Biochemist: Which surface of the target does this nanobody cover?

Structural biologist: A largely nonpolar helix near the C-terminus of guanylate kinase from Pilimelia terevasa, along with a neighbouring strand and loops. All structures and binding outcomes here are computed, not measured.

Biochemist: The target sequence is: MPALVLYGAPAAGKDTVTDALKRISPRYSLFPRLKVGPGKTAGYRMSSEAAIEALRAAKEIVWENRRYAALYAIDRPMLDMMLTKGNIPILHMGQPEGIEAVVRHVGPKRCVVVHLWCARVEAIRRLKLRDSVSVAARLKAWDDTPEILSPCLRIDTGVTKPPVTAALIHAQMPDHRRDGALAPPMPG

The starting nanobody, numbered sequentially rather than by an antibody scheme, is: QVQLVESGGGLVQAGGSLRLSCAASGSILSGGIVGWYRQAPGKQRELVAAITDGGSTQYADSVKGRFTISRDNAKNTVYLQMNSLKPGDTAVYYCNLIRLKGDRFTAYWGQGTQVTVSS

Structure prediction before any mutation:
Amino acid sequence: MPALVLYGAPAAGKDTVTDALKRISPRYSLFPRLKVGPGKTAGYRMSSEAAIEALRAAKEIVWENRRYAALYAIDRPMLDMMLTKGNIPILHMGQPEGIEAVVRHVGPKRCVVVHLWCARVEAIRRLKLRDSVSVAARLKAWDDTPEILSPCLRIDTGVTKPPVTAALIHAQMPDHRRDGALAPPMPG
Amino acid sequence: QVQLVESGGGLVQAGGSLRLSCAASGSILSGGIVGWYRQAPGKQRELVAAITDGGSTQYADSVKGRFTISRDNAKNTVYLQMNSLKPGDTAVYYCNLIRLKGDRFTAYWGQGTQVTVSS
């Protein structure tokens, strides 16, 4: 089964596009990263430093990063289990290195990478609407998010609404015939 | 059941032009999103261009400025004008129709048309 990487800065629309994809097919599922440390727990598998070190020693970490006092990890057992069960894991990424790690693990023919972006003015508007006290920090993260140079689907979410964006992504996914869409024949 | 028929593919020299057509049975293009996708041997299928019922367009970076998608609702047809073709544009091109009915998503595909760009 394929994996989907949604790359983009904060406020680029990763969450709304994820929700729209889930309405197209129940196979889409946000990857529940392992997390160690403080902060939001919803959507994560809370873990420990010892558990992460065991996975690291076994070479079972696909990608990890630290943000403030928290560690986040994409682990091989969960990713492979989702793919084997016929799910399409969605991985939100803000760093090109993470894209490369996931593509290396899943394989380039079974991993679709989509760059979601919007104009800076639109990002500011979206961040302020969330009424976040961390607007400045999130805007810095937006400014620090690099362009990616590898070929990928790029969609301006400032002008393309989430249902349309999700439909265009879904049509690019390989082997999705069980989701009610008719895929073109695979080359021999 | 919806049928999409692509035409206009073929062999062309680098720098040349082709115009692909996607004709749909009935008046189904209204209210839908039409996209052109391409797939070369050994590569992922990729979106080339898309047009909504309202006329909004989206293009892959690799074709921006060279390709133009357009829609003729009277003829129930969508076109892809491909200019300044490069050997890297060689692929099978597929037309796709996406319909959003309420909260249901349905996609239809044509059989594909070959575009070959020689040096």

What happens with valine in place of the binder's Ile98, a CDR3 residue resting on the target's Ala167 and Leu168?

Structural biologist: It is predicted to bind worse than the start, and no reliable pose emerges. Valine keeps the branching but is a carbon shorter, so it may not reach the helix as well.

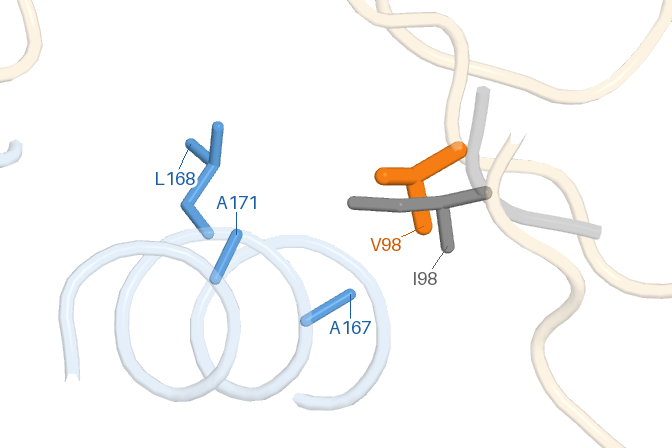
Valine in place of Ile98 near the target's Ala167, Leu168 and Ala171, with the old side chain gray, the new one orange and target residues blue. The close-ups each come from a single predicted structure, whose polar contacts are dashed; the description keeps to bonds found in a majority of the models.

Biochemist: And proline in place of Ile98, against the same two residues?

Structural biologist: That design is also predicted to bind worse, with its placement uncertain. Proline has little reach and lacks a backbone NH, which could disturb the base of CDR3.

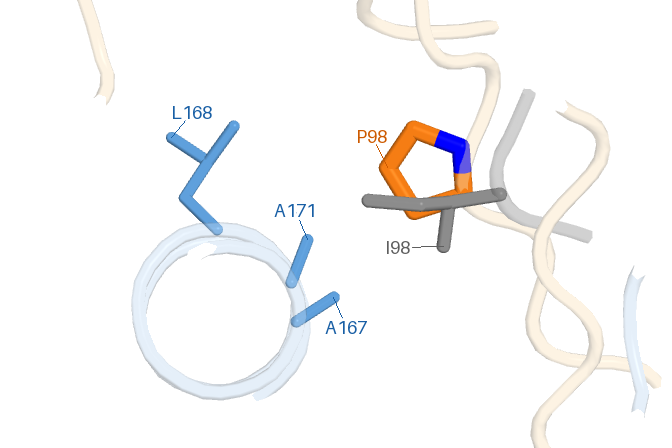
Proline in place of Ile98, with the target's Ala167, Leu168 and Ala171.

Biochemist: What about tyrosine in place of Ile98?

Structural biologist: The prediction is for worse binding, without a dependable set of contacts. A broad ring with a hydroxyl may fit poorly where isoleucine meets the helix.

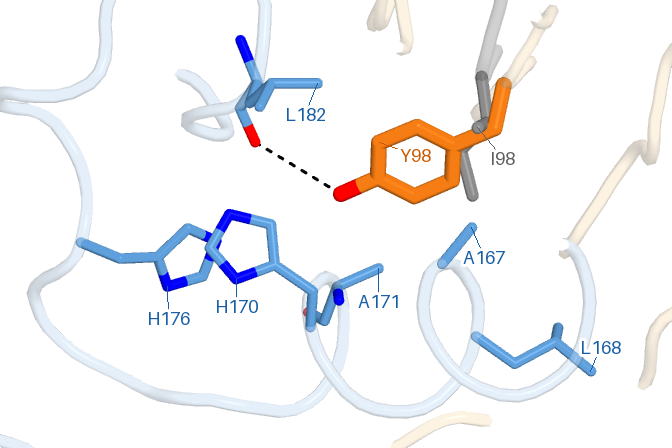
Tyrosine in place of Ile98, with target residues including Ala167, Leu168, His170 and Ala171.

Biochemist: In CDR1, the binder's Ile33 lies against the target's Val164. How does methionine in its place fare?

Structural biologist: It is predicted to bind worse, and the complex has no clear arrangement. Methionine is nonpolar too, but longer and more flexible, so a compact side chain may suit Val164 better.

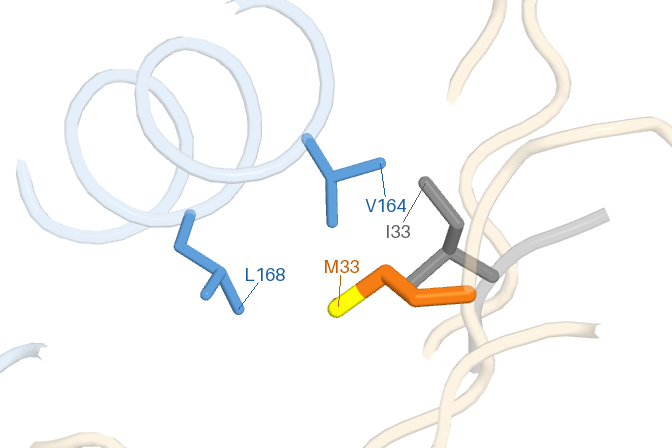
Methionine in place of Ile33, with the target's Val164 and Leu168.

Biochemist: The binder's Gln58, in CDR2, leans on Ile155 of the target's strand. What does glycine in its place do?

Structural biologist: This design is predicted to bind worse, with no trustworthy pose. Glycine leaves no side chain to meet the strand and may loosen the binder's backbone.

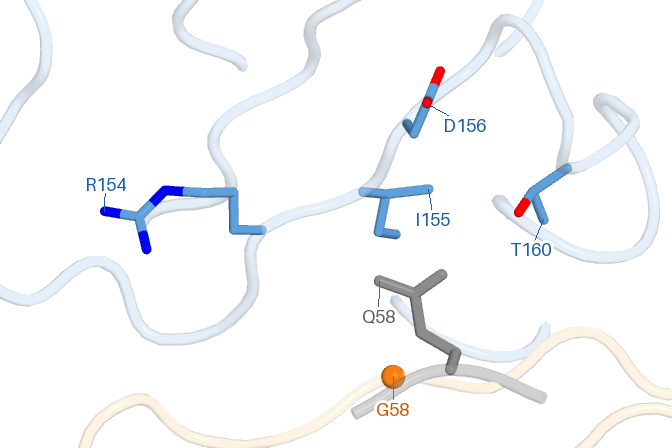
Glycine in place of Gln58, with the target's Arg154, Ile155, Asp156 and Thr160.

Biochemist: How about leucine in place of the binder's Ile98, over the target's Ala167 and Leu168?

Structural biologist: It is predicted to bind worse, and its position on the target is unresolved. Leucine has the same atoms but branches farther out, suggesting that shape matters here as well as hydrophobicity.

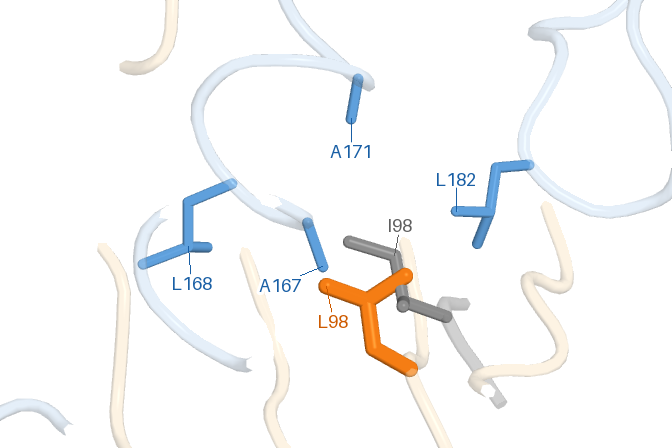
Leucine in place of Ile98, with the target's Ala167, Leu168, Ala171 and Leu182.

Biochemist: And asparagine in place of Ile98?

Structural biologist: Worse binding is predicted, again without a settled pose. An amide would probably give up water on burial and find no hydrogen-bond partner in those two nonpolar side chains.

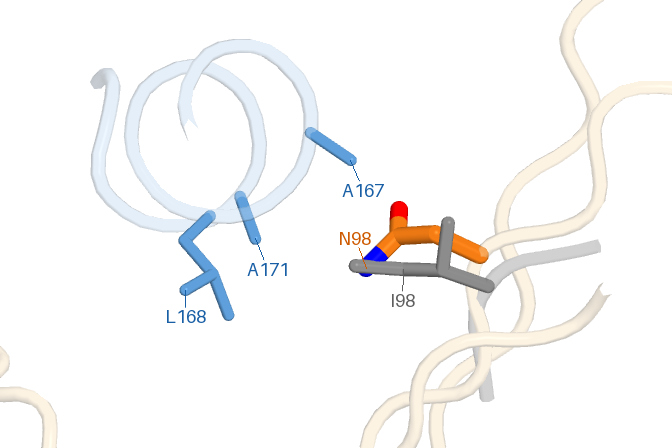
Asparagine in place of Ile98, with the target's Ala167, Leu168 and Ala171.

Biochemist: What does alanine in place of Ile98 give?

Structural biologist: A design predicted to bind worse, whose docking is uncertain. A lone methyl probably leaves a gap. Since smaller, larger and equally sized replacements all fall short, isoleucine's particular shape seems to matter.

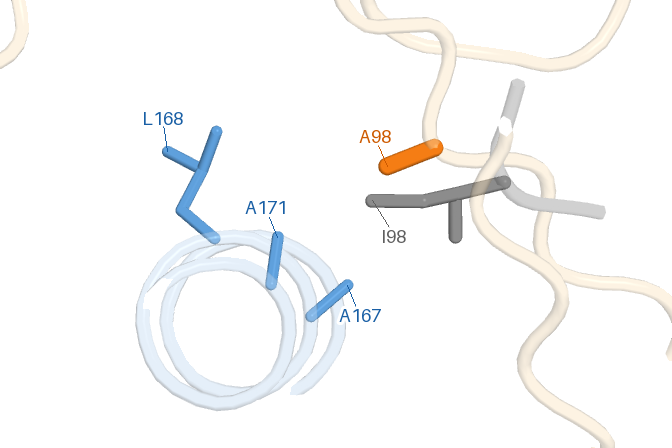
Alanine in place of Ile98, with the target's Ala167, Leu168 and Ala171.

Biochemist: The binder's Ala50, in CDR2, touches the target's Leu168. What about valine in its place?

Structural biologist: It is predicted to bind worse, and no convincing pose appears. Two extra methyl groups may crowd Leu168 or the binder's own neighbouring residues.

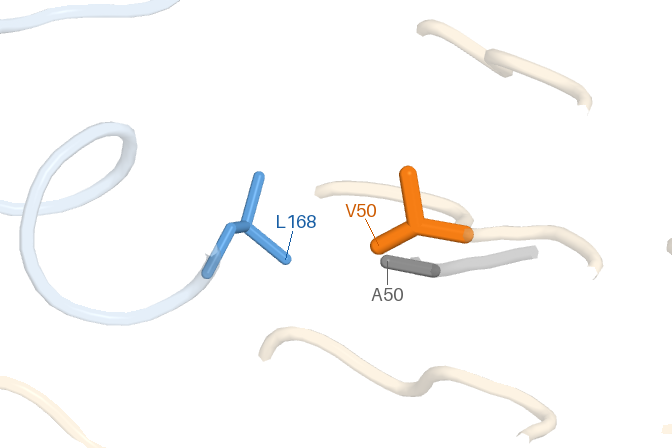
Valine in place of Ala50, with the target's Leu168.

Biochemist: Now take arginine in place of Ile33, serine in place of Asn96, glycine in place of Ile98 and lysine in place of Leu100. On the target, Ile33 meets Val164 and Ile98 meets Ala167 and Leu168, while the other two just graze Ala171 and Pro163, respectively.

Structural biologist: Together they are predicted to bind worse, with no reliable placement, so the start remains the running best. Two charges arrive near a nonpolar surface and a packing side chain disappears, but no single replacement can be blamed.

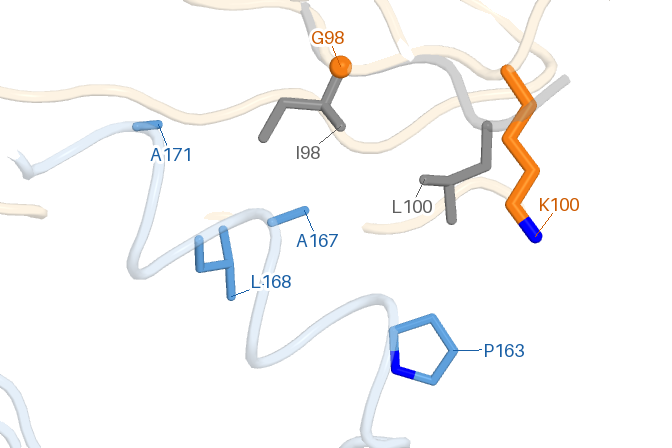
Lysine in place of Leu100 and glycine in place of Ile98, laid onto the earlier design's pose, with the target's Pro163, Ala167, Leu168 and Ala171.

Biochemist: The binder's Thr52, in CDR2, only brushes the target's Val164. What happens with leucine in its place?

Structural biologist: This design is predicted to bind better and becomes the running best. Leu52 sits against Val164, plausibly because a longer, wholly nonpolar side chain bridges the gap. Elsewhere, the binder's Asp61 meets the target's Arg154, and its Asp103 forms a salt bridge with Arg23. The binder's Ala50 loses Leu168, Tyr94 loses Pro184, and Trp109 loses a hydrogen bond to the Leu182 backbone, so the effect is not purely local.

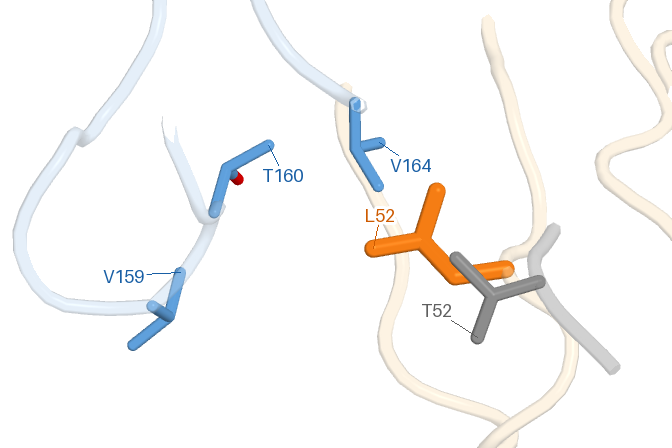
Leucine in place of Thr52, with the target's Val159, Thr160 and Val164.

Biochemist: In that running best, the binder's Leu100 in CDR3 covers the target's Pro163, Val164 and Ala167. What about arginine in its place?

Structural biologist: It is predicted to bind far worse, and the pose can no longer be trusted. The likely cost is a charged group brought to three nonpolar residues that cannot compensate it.

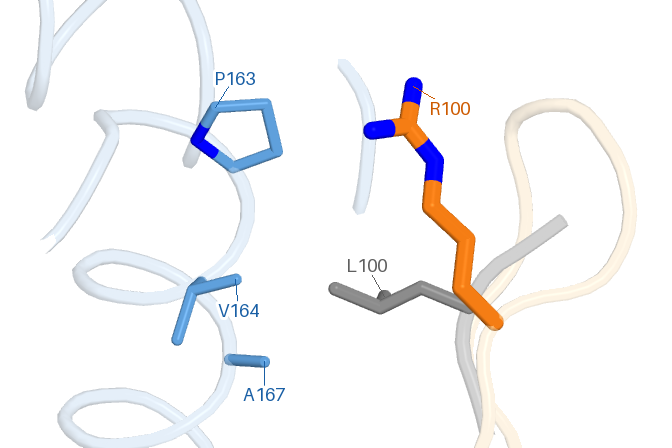
Arginine in place of Leu100, with the target's Pro163, Val164 and Ala167.

Biochemist: And tyrosine in place of the binder's Leu52, which rests on the target's Val164?

Structural biologist: Predicted binding is about the same, so leucine stays. Tyr52 keeps Val164, lies against the target's Lys161 and hydrogen-bonds to its backbone. The pose shifts, however: the binder's Ile33 trades Val164 for Pro163, Tyr37 trades Ala171 and Gln172 for Leu168, and Leu47 gains Val164. The gains and losses may simply cancel.

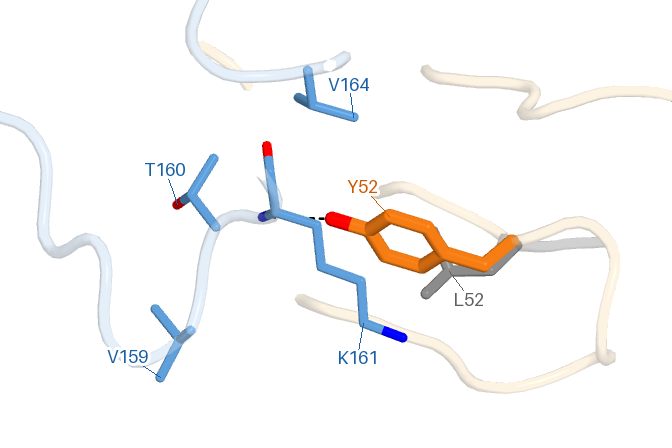
Tyrosine in place of Leu52, with the old binder laid onto the new pose and the target's Val159, Thr160, Lys161 and Val164.

Biochemist: The binder's Ala107, in CDR3, makes only glancing contact with the target's Ala181. How does phenylalanine in its place fare?

Structural biologist: It is predicted to bind better and joins Leu52 in the running best. The ring lies across the target's Ala167, His170 and Ala171, where the small alanines probably leave room for a broad side chain. The binder's Phe105 also gains Pro163, although Leu47 loses Leu168, and Leu100 loses Pro163 and Val164.

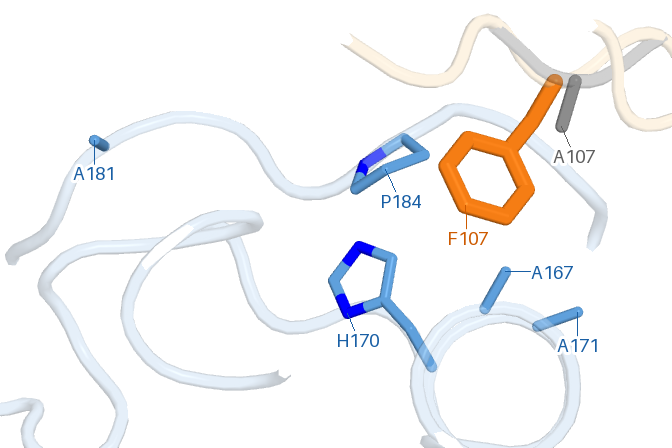
Phenylalanine in place of Ala107, with the target's Ala167, His170, Ala171, Ala181 and Pro184.

Biochemist: Consider isoleucine in place of Leu29 in CDR1, leucine in place of Thr57 in CDR2, and, in CDR3, tyrosine in place of Leu100 and aspartate in place of Gly102. None of those binder residues now touches the target consistently.

Structural biologist: The combination is predicted to bind better, and all four enter the running best. The new side chains make no lasting target contact either, but the pose shifts. The binder's Leu52 gains the target's Leu168, and Gln58 exchanges a hydrogen bond with Thr160 for one with the Arg154 backbone. An indirect effect on the loops is possible, but the contacts do not explain the result or single out a replacement.

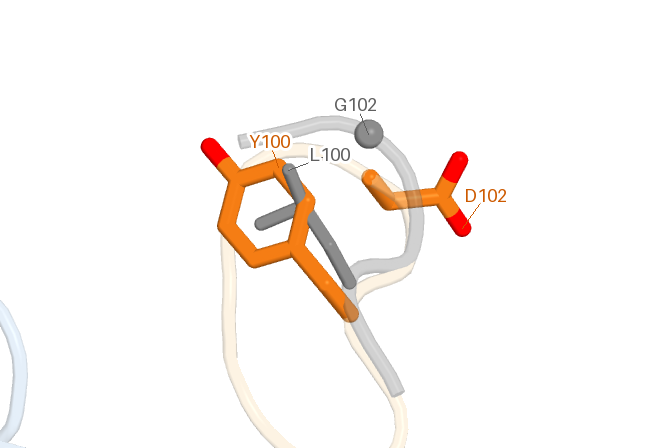
Tyrosine in place of Leu100 and aspartate in place of Gly102, with no target residue close enough to be drawn.

Biochemist: What about methionine in place of the binder's Phe107, which spans the target's Ala167, His170 and Ala171?

Structural biologist: That design is predicted to bind worse, so phenylalanine stays. Met107 keeps both alanines and reaches Leu182, but loses His170. A flat, rigid ring seems to cover this patch better than a flexible chain.

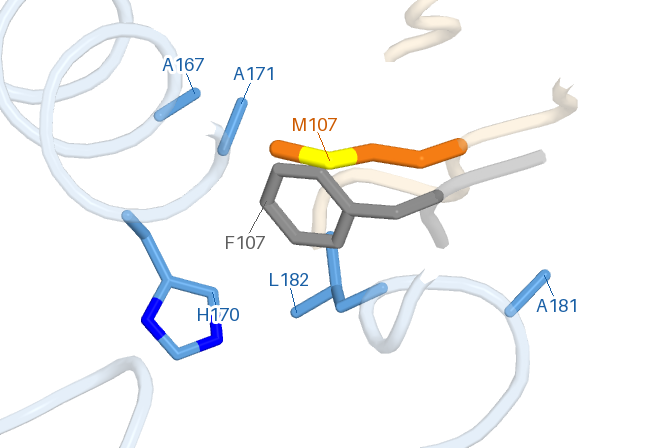
Methionine in place of Phe107, with the target's Ala167, His170, Ala171, Ala181 and Leu182.

Biochemist: And isoleucine in place of the binder's Ser56, a CDR2 residue with no persistent target contact?

Structural biologist: Predicted binding is essentially unchanged, and serine stays. Ile56 merely skims the target's Val159, probably burying too little surface to matter.

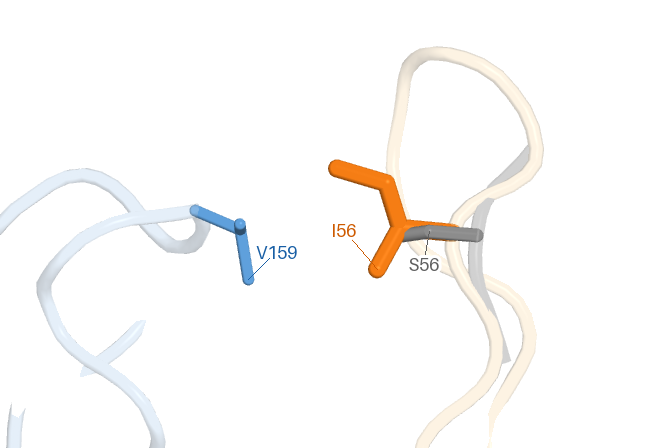
Isoleucine in place of Ser56, with the target's Val159.

Biochemist: Which design is best overall?

Structural biologist: The one carrying Ile29, Leu52, Leu57, Tyr100, Asp102 and Phe107. It is predicted to bind far better than the start, with a confidently modelled interface. Its sequence is: QVQLVESGGGLVQAGGSLRLSCAASGSIISGGIVGWYRQAPGKQRELVAAILDGGSLQYADSVKGRFTISRDNAKNTVYLQMNSLKPGDTAVYYCNLIRYKDDRFTFYWGQGTQVTVSS

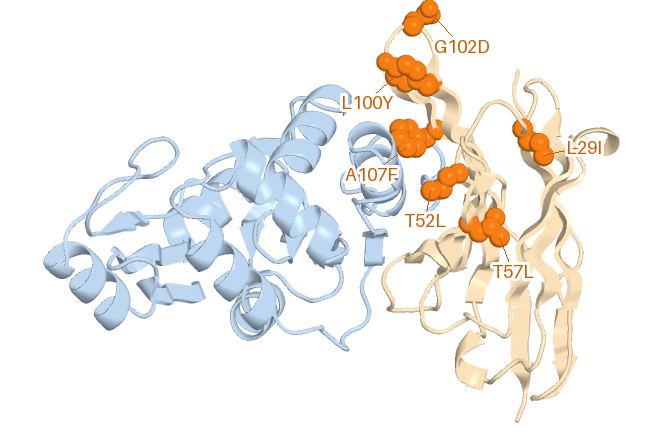
The whole final complex, with the target pale blue, the binder pale orange and side chains that differ from the start as orange spheres.

Biochemist: So what does this target want from a binder?

Structural biologist: The predictions favor well-fitted nonpolar side chains along its helix. That means the binder's Ile33 on Val164, leucine at 52 on Val164 and Leu168, Ile98 on Ala167, and phenylalanine at 107 across Ala167, His170 and Ala171. Tyrosine does about as well at 52. The binder's Phe105 adds cover over Ile24, Pro163 and Ala167, while framework Tyr37 and Trp109 meet Ala171.

Polar contacts surround that core. The binder's Gln44 hydrogen-bonds to the backbone of the target's Pro108 and Cys111, Arg45 to that of Ala171 and Met173, and Gln58 to that of Arg154, which also forms a salt bridge with the binder's Asp61. The binder's Leu47 rests on Leu153 and bonds through its backbone to Gln172. Of these polar contacts, only Gln58's position is probed by a replacement.

The predictions argue against changing the binder's Ile98, enlarging Ala50 to valine, stripping Gln58 to glycine, using methionine at 33 or 107, or putting arginine at 100 where it faces the nonpolar helix.